Target, a tetratricopeptide repeat protein from Pseudomonadota: MRNWPQESKQALRLLAAARYFLPEALDCPADLERGYHTALRLGECPAALDALEQIGYLHSGHETEAHFWKELYYAAQQMGLPEHALRYQEQIRIISAMLRMQG

Starting antibody Fv, with the heavy and light chains each numbered sequentially: VH: DVQLVESGGGLVQPGGSRKLSCSASGFDLFFYRIHWVRQAPEKGLEWVAYILELPEIQYYADTVKGRFTISRDDPKNTLFLQMTSLRSEDTAMYYCVRLRPNSSGQPEDFWGQGTTLTVSS VL: DIVMTQATSSVPVTPGESVSISCRSSKSLVTSKGINYLYWFLQRPGQSPQLLIYRAKYLFSGVPDRFSGSGSGTAFTLTISRLEAEDVGVYYCMQTYMNPLTFGAGTKLELK

Folding the sequences together gives this model.
Amino acid sequence: MRNWPQESKQALRLLAAARYFLPEALDCPADLERGYHTALRLGECPAALDALEQIGYLHSGHETEAHFWKELYYAAQQMGLPEHALRYQEQIRIISAMLRMQG
Amino acid sequence: DVQLVESGGGLVQPGGSRKLSCSASGFDLFFYRIHWVRQAPEKGLEWVAYILELPEIQYYADTVKGRFTISRDDPKNTLFLQMTSLRSEDTAMYYCVRLRPNSSGQPEDFWGQGTTLTVSS
Amino acid sequence: DIVMTQATSSVPVTPGESVSISCRSSKSLVTSKGINYLYWFLQRPGQSPQLLIYRAKYLFSGVPDRFSGSGSGTAFTLTISRLEAEDVGVYYCMQTYMNPLTFGAGTKLELK
Repeated sequence: MRNWPQESKQALRLLAAARYFLPEALDCPADLERGYHTALRLGECPAALDALEQIGYLHSGHETEAHFWKELYYAAQQMGLPEHALRYQEQIRIISAMLRMQG
Repeated sequence: DVQLVESGGGLVQPGGSRKLSCSASGFDLFFYRIHWVRQAPEKGLEWVAYILELPEIQYYADTVKGRFTISRDDPKNTLFLQMTSLRSEDTAMYYCVRLRPNSSGQPEDFWGQGTTLTVSS
Repeated sequence: DIVMTQATSSVPVTPGESVSISCRSSKSLVTSKGINYLYWFLQRPGQSPQLLIYRAKYLFSGVPDRFSGSGSGTAFTLTISRLEAEDVGVYYCMQTYMNPLTFGAGTKLELK
């Protein structure tokens, strides 16, 4: 197990916690979810983020999905990835609009 | 062969403690999220606890928060549920459950056979 | 938490008849891609729950085709055609759309 810098530890925690906000038995390619787990084990934050992003696009739901994208948004900020953060902010906006239309 | 085996149940007095085990075989525990689920006598199923791939990230049902601790021993491919301050309402069959979709769309869910905890004077 | 409701707790049955069991969720379980994260289990006396139907309508491997699932969003039905004596037990619905996992209270099928 690697000894990560404090900022990498925070991003890794956000990436691990984000999976909680997606369906547990999500229909996605098995190698994608295995890739996510491997990236977490190795502390490879960019690989974990990219895998989670792809998994997230396969899921669409209620306010819980917004929490998922918020975790990714904060992780991208911690990692200094502004283009990623903008994409996740857009997903949050889309979900919020959808929830208002259903309401 | 994929298998989940729960153990460690039995009779415990109120206020007591007990540690349950879930031994996994046929797969690497690290790559799966395993839940503890319980079933009280003549009642339905209740989710209890869940631990993420990072052991410091754990989730609990409100009914057990502060009393139960989930943990894992990856070299032994084993999950644990440490229970303290036990109450009569904790009496149940305890299962560990693996849920994961596969690429063909069929779930690969597995339930252990369960271990019974009885909390009684 | 998503509340899962099975309004009927027990149904007396006779082999050969058809039976339907209902399940409702407090929130929609369907994604924009049409996937419903709703599962049906049978628990026979003294056994662990066993999967029957996944994603609301798909029959799990090895489960007889007299079992079928229907519904979407917040309302779901499990139907057993030409019921057999071995089909008695408690039927649970479960959602995996949002953690934590939540279950209906169960519907028991008992022989008359």

Every structure and every change in binding described here comes from computation, not experiment.

## Design 1: heavy L54M + heavy S103G + light Y97P

Heavy Leu54 rests on target Leu12 and Ala16, and heavy Ser103 grazes target Cys28 to Ala30. Light Tyr97 lies against target His62 and hydrogen-bonds to the backbone there and at Gly61.

Predicted affinity decreases sharply, and no reliable complex emerges. Proline may distort the light loop, though any of the mutations could be responsible.

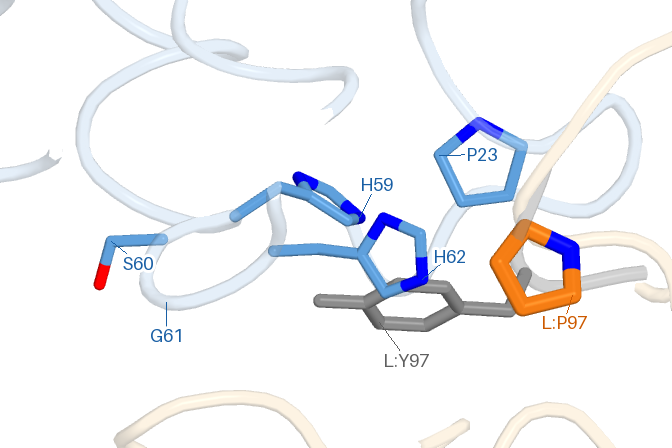
Light Y97P near target Gly61 and His62, with the old side chain gray, the new one orange and target residues blue. Only one of the repeated predictions is pictured each time, with dashes for its possible hydrogen bonds; the description keeps to bonds found in a majority of the models.

## Design 2: heavy I57L + light Y97L

Heavy Ile57 touches target Arg13, while light Tyr97 makes the contacts just described.

The pair outperforms the start in silico and becomes the incumbent. Heavy Leu57 adds contact with target Ala16 and Ala17, and light Leu97 still meets target His62. The tyrosine's hydrogen bonds appear dispensable, and broader nonpolar contact with the helix may explain the gain.

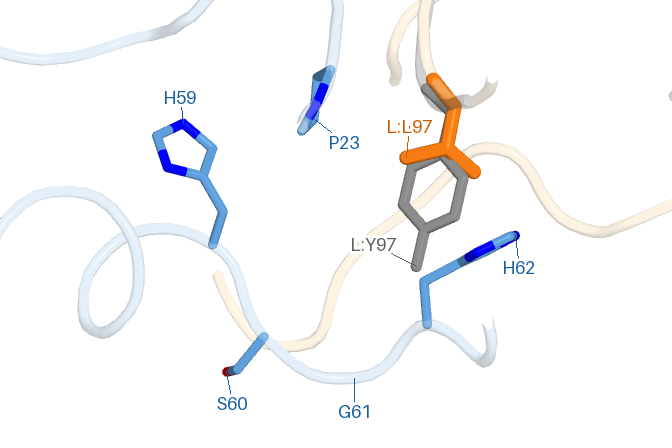
Light Y97L beside target Gly61 and His62.

## Design 3: heavy D28N + heavy L52Y + light I35L

Heavy Asp28 forms a salt bridge with target Arg41. Heavy Leu52 skims target Ala16, Ala17 and Tyr20, and light Ile35 sits against target Asp27.

Predicted affinity decreases. Heavy Tyr52 reaches target Tyr36 and hydrogen-bonds to His37, and light Leu35 stays on target Asp27. However, the salt bridge disappears, as does a bond from light Ser32 to the target Ser60 backbone. These losses may outweigh the added packing.

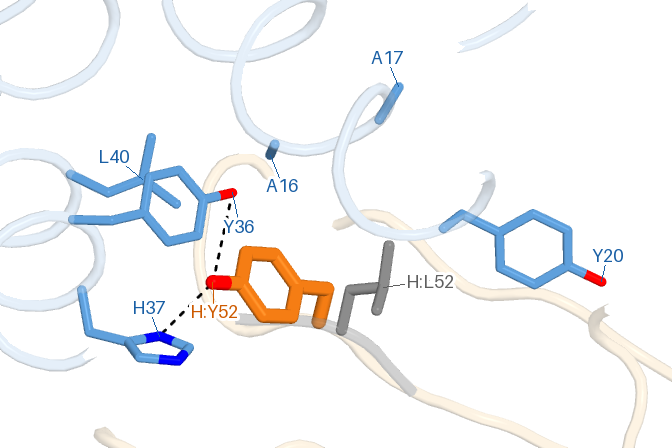
Heavy L52Y among target Ala16, Tyr36 and His37.

## Design 4: heavy F30Q + light Y37G

Heavy Phe30 covers target Leu40 and Arg41. Light Tyr37 leans on target Pro23 and hydrogen-bonds to His59.

This design underperforms badly in silico, with no dependable pose. Both rings go at once, and glycine in particular probably leaves a hollow beside target Pro23.

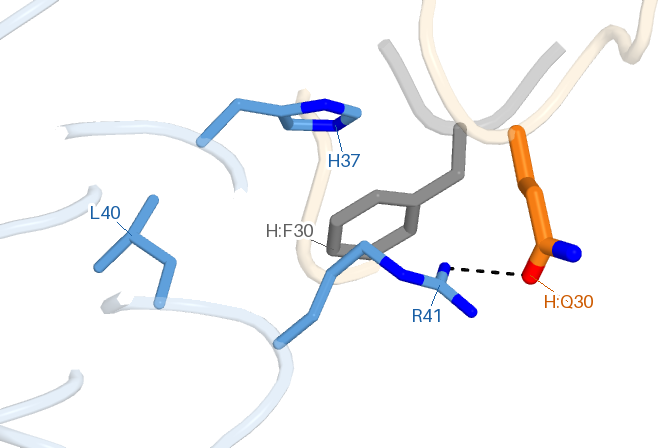
Heavy F30Q near target Leu40 and Arg41.

## Design 5: heavy S103I + light K33M + light N99F

Heavy Ser103 brushes target Ala30, and light Lys33 contacts target Leu58. Light Asn99 sits against target Tyr20 and bonds to its backbone.

Predicted affinity drops steeply, and the model cannot place the antibody with confidence. All three replacements are nonpolar, and phenylalanine cannot supply the asparagine's hydrogen bond, which is one plausible cause.

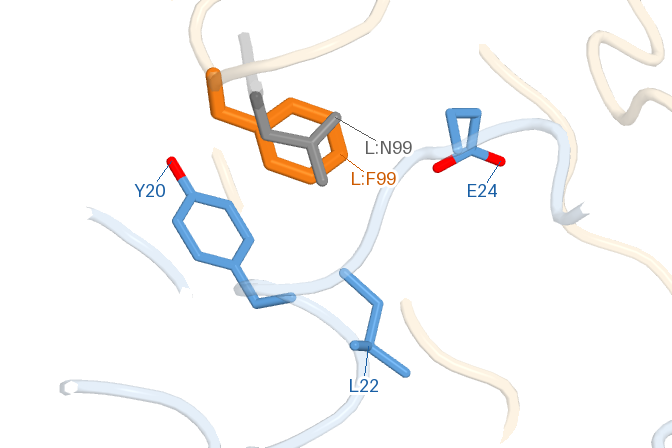
Light N99F near target Tyr20 and Glu24, with the variant overlaid on the incumbent's pose.

## Design 6: heavy R33M + light L97I

Heavy Arg33 forms salt bridges with target Glu24 and Glu33 and hydrogen-bonds to His37 and the Glu24 backbone, despite lying near the like-charged Arg19. Light Leu97 touches target His62.

The result is a large decrease in predicted affinity, without a trustworthy pose. Methionine has the length but lacks the charge and hydrogen-bond donors, so losing the arginine's network is the likelier cause.

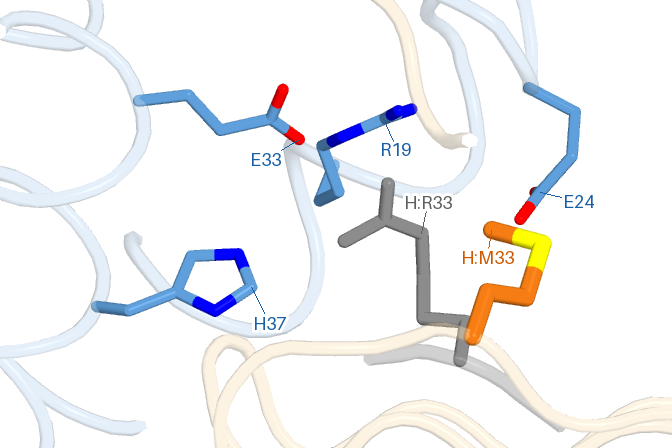
Heavy R33M, overlaid on the incumbent's pose, among target Arg19, Glu24, Glu33 and His37.

## Design 7: heavy Y59M + light K33E

Heavy Tyr59 lies against target Tyr20, and light Lys33 against target Leu58.

The design underperforms the incumbent in silico. Heavy Met59 keeps its partner, while light Glu33 moves to target His59 and Ser60, bonding to the latter's backbone. Light Thr31 also reaches target His59. The contacts do not explain the decline, though an acid may be unwelcome in a loop near target Asp27.

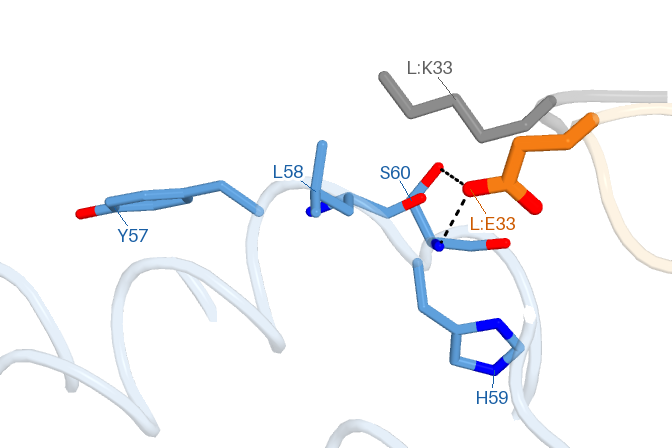
Light K33E beside target Leu58, His59 and Ser60.

## Design 8: heavy R33Y + heavy Y50W

Heavy Arg33 holds its polar network with target Glu24, Glu33 and His37. Heavy Tyr50 contacts target Tyr20.

Predicted affinity decreases greatly. Heavy Trp50 still meets target Tyr20, and heavy Tyr33 fits against target Arg19, Glu24 and His37, but without salt bridges or hydrogen bonds. Filling this acidic site apparently cannot replace pairing with its charges.

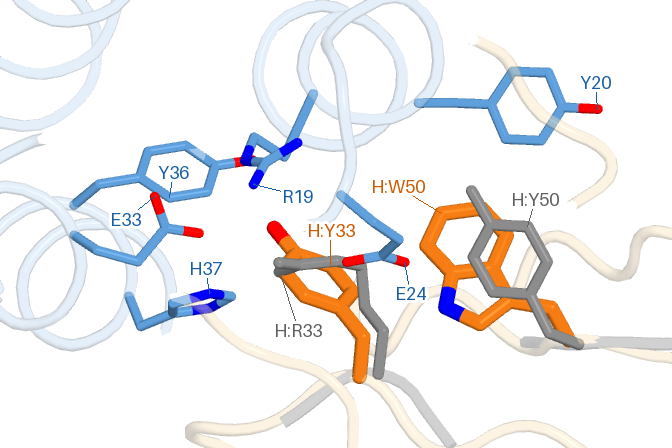
Heavy R33Y + heavy Y50W facing target Arg19, Tyr20, Glu24, Glu33 and His37.

## Design 9: heavy L57R + light M98I

Heavy Leu57 spans target Arg13, Ala16 and Ala17, and light Met98 rests on target Thr64.

In silico, the pair underperforms by a wide margin and yields no convincing complex. An arginine facing two alanines and another arginine is probably a poor match, although the branched isoleucine may contribute.

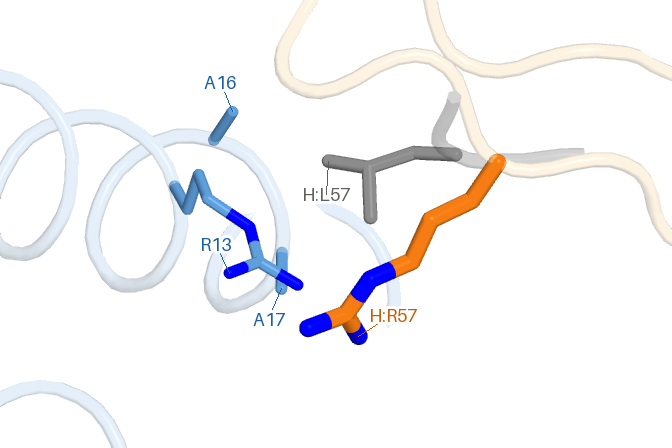
Heavy L57R next to target Arg13, Ala16 and Ala17.

## Design 10: heavy D28T + heavy R33M

Heavy Asp28 pairs with target Arg41, and heavy Arg33 with target Glu24 and Glu33.

Predicted affinity falls far below the incumbent's, and the pose is again uncertain. Heavy Arg33 has now been replaced alongside three different mutations, always with a large loss, which strongly suggests that it anchors the interface.

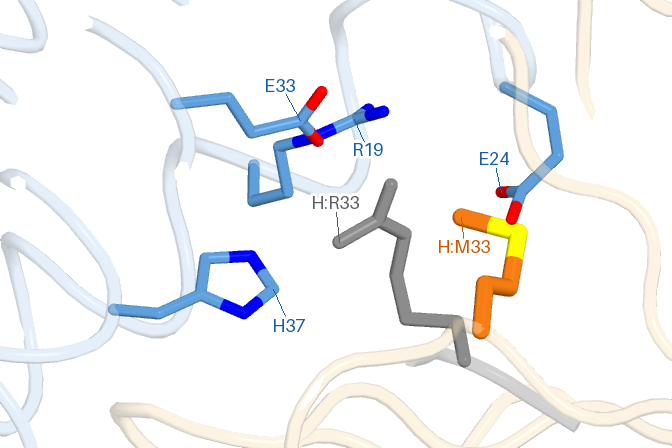
Heavy R33M near target Glu24, Glu33 and His37, with the variant superimposed on the incumbent's pose.

## Design 11: heavy F31D + light I35T

Heavy Phe31 lies on target His37 and Arg41, with its backbone bonded to His37. Light Ile35 presses against target Asp27.

Predicted affinity increases, making this the incumbent. Heavy Asp31 keeps the backbone bond and forms a salt bridge with target Arg41. Light Thr35 hydrogen-bonds to target Asp27, which also gains a salt bridge from light Lys33 and contact with light Tyr37. Both mutations give a charged target residue a polar partner in place of a greasy one, and either could account for the gain.

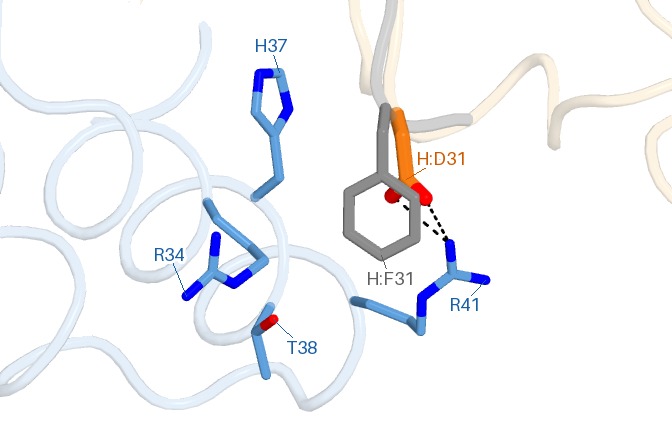
Heavy F31D beside target His37 and Arg41.

## Design 12: heavy F30E + heavy L99R + heavy N102D

Heavy Phe30 touches target Arg41, heavy Leu99 lies against target Glu24, and heavy Asn102 has no stable contact.

This design outperforms the incumbent in silico and replaces it. Heavy Arg99 forms a salt bridge with target Glu24, which also gains a hydrogen bond from heavy His35. Heavy Glu30 has no lasting partner, and heavy Asp102 only skims target Ala25 and Leu26.

The pose shifts, bringing heavy Leu52 onto target Arg19 and heavy Leu54 onto target His37, while heavy Asp28 and Asp31 lose their salt bridges to target Arg41. Better pairing of target Glu24 is the likeliest benefit, though heavy L99R is not tested alone.

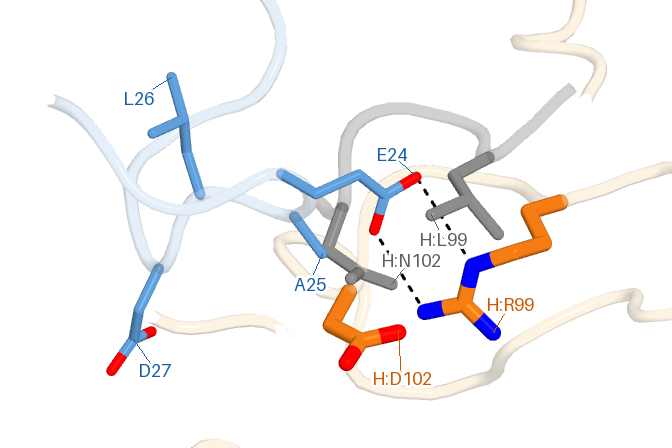
Heavy L99R + heavy N102D along target Glu24, Ala25 and Leu26.

## Design 13: heavy L54G + light M98Q

Heavy Leu54 now nestles among target His37, Leu40 and Arg41. Light Met98 contacts target Thr64.

Predicted affinity decreases. Neither new residue holds a contact, and the salt bridge from light Lys33 to target Asp27 is lost. Gains elsewhere, including heavy Pro55 on target Leu40, seem unable to make up for the missing packing.

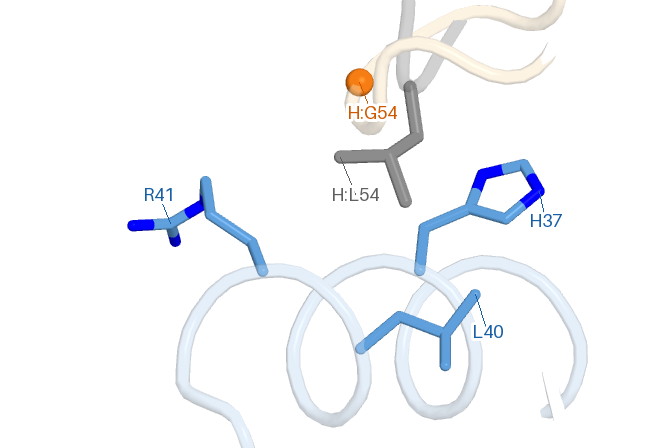
Heavy L54G facing target His37, Leu40 and Arg41.

## Design 14: heavy L54G + light T96A

Heavy Leu54 occupies the same helical patch, and light Thr96 makes a backbone-to-backbone hydrogen bond with target Glu24.

The combination underperforms in silico. Light Ala96 preserves the bond, whereas heavy Gly54 loses its contacts. Heavy Leu52 and Leu57 also leave target Arg19 and Leu40, respectively. With design 13, this suggests that heavy Leu54 helps seat its whole loop.

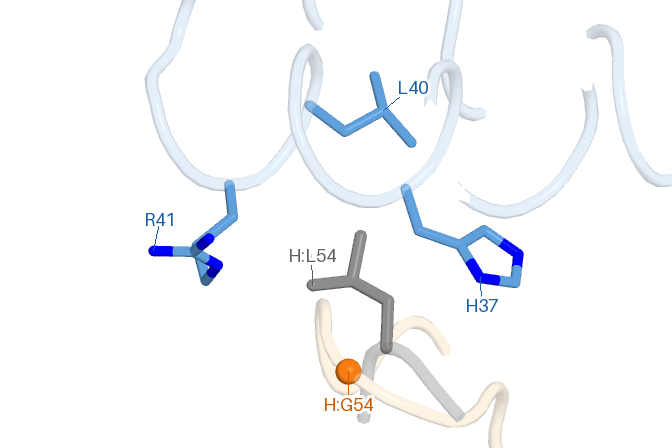
Heavy L54G opposite target His37, Leu40 and Arg41.

## Design 15: heavy H35K + heavy S103I

Heavy His35 hydrogen-bonds to target Glu24. In the incumbent's pose, heavy Ser103 touches target Cys28 and bonds to its backbone.

Predicted affinity declines. Heavy Lys35 forms a salt bridge with target Glu24, but heavy Ile103 merely grazes target Ala30 and Arg34. The pose moves, and heavy Arg33 loses its bond to the target Glu24 backbone. Another cation may crowd this site, or the serine's bond may be missed.

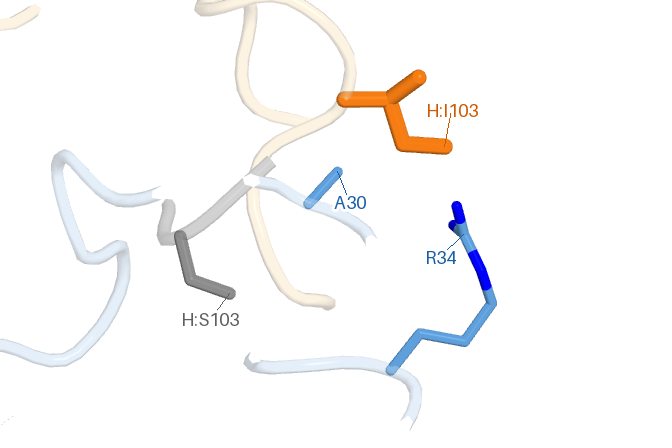
Heavy S103I near target Ala30 and Arg34, with the old binder overlaid on the new pose.

## Design 16: heavy S103Y + light V30N

Heavy Ser103 bonds to the target Cys28 backbone, and light Val30 only brushes target Gly61.

The design underperforms markedly in silico. Heavy Tyr103 lies on target Ala30 and Glu33 without that bond, and light Asn30 skims target His62. Heavy Glu53 loses contact with target His37. A small hydroxyl side chain seems preferable at heavy 103, but the contacts hardly explain so large a decline.

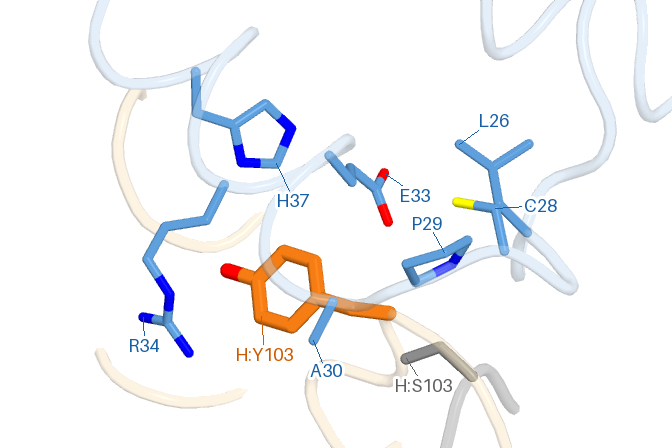
Heavy S103Y near target Cys28, Ala30 and Glu33, with the old binder superimposed on the new pose.

## Design 17: heavy R99H + light K27R

Heavy Arg99 forms a salt bridge with target Glu24, and light Lys27 forms one with target Glu63.

A large decrease in predicted affinity follows. Light Arg27 keeps its bridge, but the shorter, mostly neutral heavy His99 hardly reaches target Glu24. Although heavy Arg33 regains a bridge to that glutamate, the result points to heavy Arg99 as important.

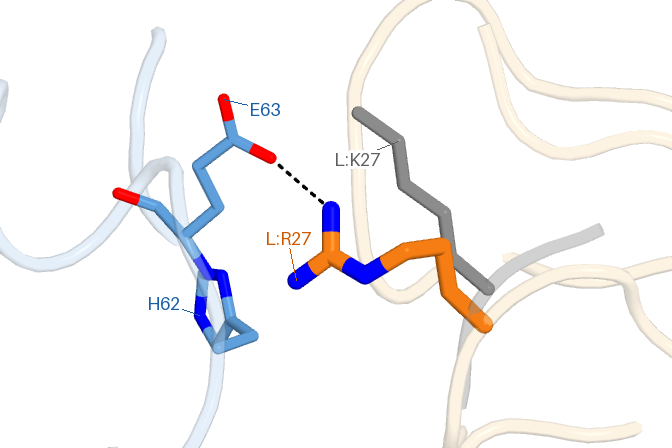
Light K27R beside target His62 and Glu63.

## Design 18: heavy G105D + light K33N + light M98Q

Heavy Gly105 has no stable contact. Light Lys33 pairs with target Asp27, bonds to its backbone and touches Leu58, while light Met98 rests on target Thr64.

Predicted affinity decreases. Heavy Asp105 finds no partner, and light Gln98 stays on target Thr64. Light Asn33 keeps the backbone bond and adds one to target Leu58, but gives up the salt bridge. Light Ser32 gains hydrogen bonds, while heavy Leu52, Leu54 and Leu57 each lose a contact. The lost charge pair and packing may outweigh the new bonds.

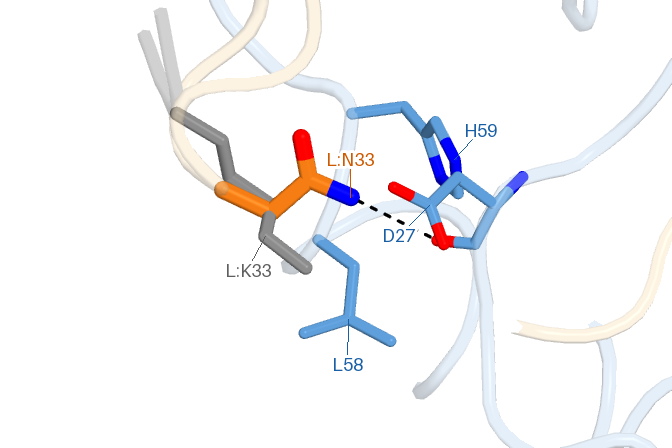
Light K33N beside target Asp27, Leu58 and His59.

## Final design

Design 12 is the best overall, far outperforming the start in silico with a confidently modelled interface. It carries heavy F30E + F31D + I57L + L99R + N102D and light I35T + Y97L.

Its sequence: VH: DVQLVESGGGLVQPGGSRKLSCSASGFDLEDYRIHWVRQAPEKGLEWVAYILELPELQYYADTVKGRFTISRDDPKNTLFLQMTSLRSEDTAMYYCVRRRPDSSGQPEDFWGQGTTLTVSS VL: DIVMTQATSSVPVTPGESVSISCRSSKSLVTSKGTNYLYWFLQRPGQSPQLLIYRAKYLFSGVPDRFSGSGSGTAFTLTISRLEAEDVGVYYCMQTLMNPLTFGAGTKLELK

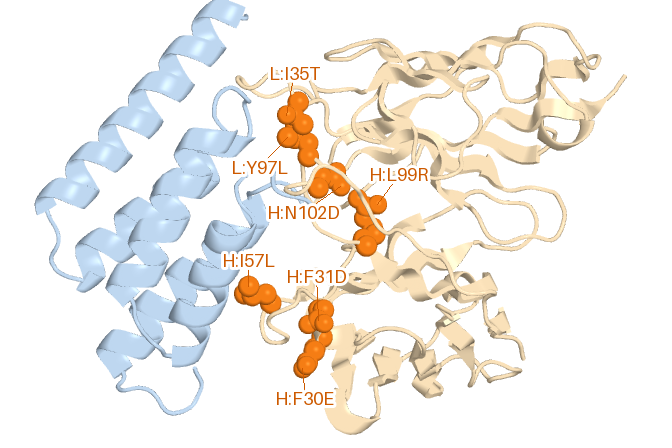
The final complex, with the target pale blue, the binder pale orange and side chains that differ from the start shown as orange spheres.

## What the predictions favor

The predictions chiefly favor complementing the target's acids. Target Glu24 takes a salt bridge from heavy Arg99 and hydrogen bonds from heavy His35 and the light Thr96 backbone. Heavy Arg33 ties the target Glu24 backbone to target Glu33. Target Asp27 suits cations and a small hydroxyl, supplied by light Lys33, Arg55 and Thr35, and target Glu63 pairs with light Lys27.

Around these, the models favor leucine at heavy 54 and 57 against the target helices bearing Ala16, His37 and Leu40, and at light 97 against target His62. Heavy Ser103 and light Asn99 provide compact donors to the target backbone at Cys28 and Tyr20, while light Tyr37 covers target Pro23. Salt bridges to target Arg41 appear optional.

The predictions argue against replacing heavy Arg33 or Arg99, removing the charge at light 33, placing glycine at heavy 54 or light 37, adding bulk at heavy 103, or putting arginine at heavy 57. Every design combines mutations, so these preferences remain inferences, best supported where different combinations agree, as at heavy 33 and 54.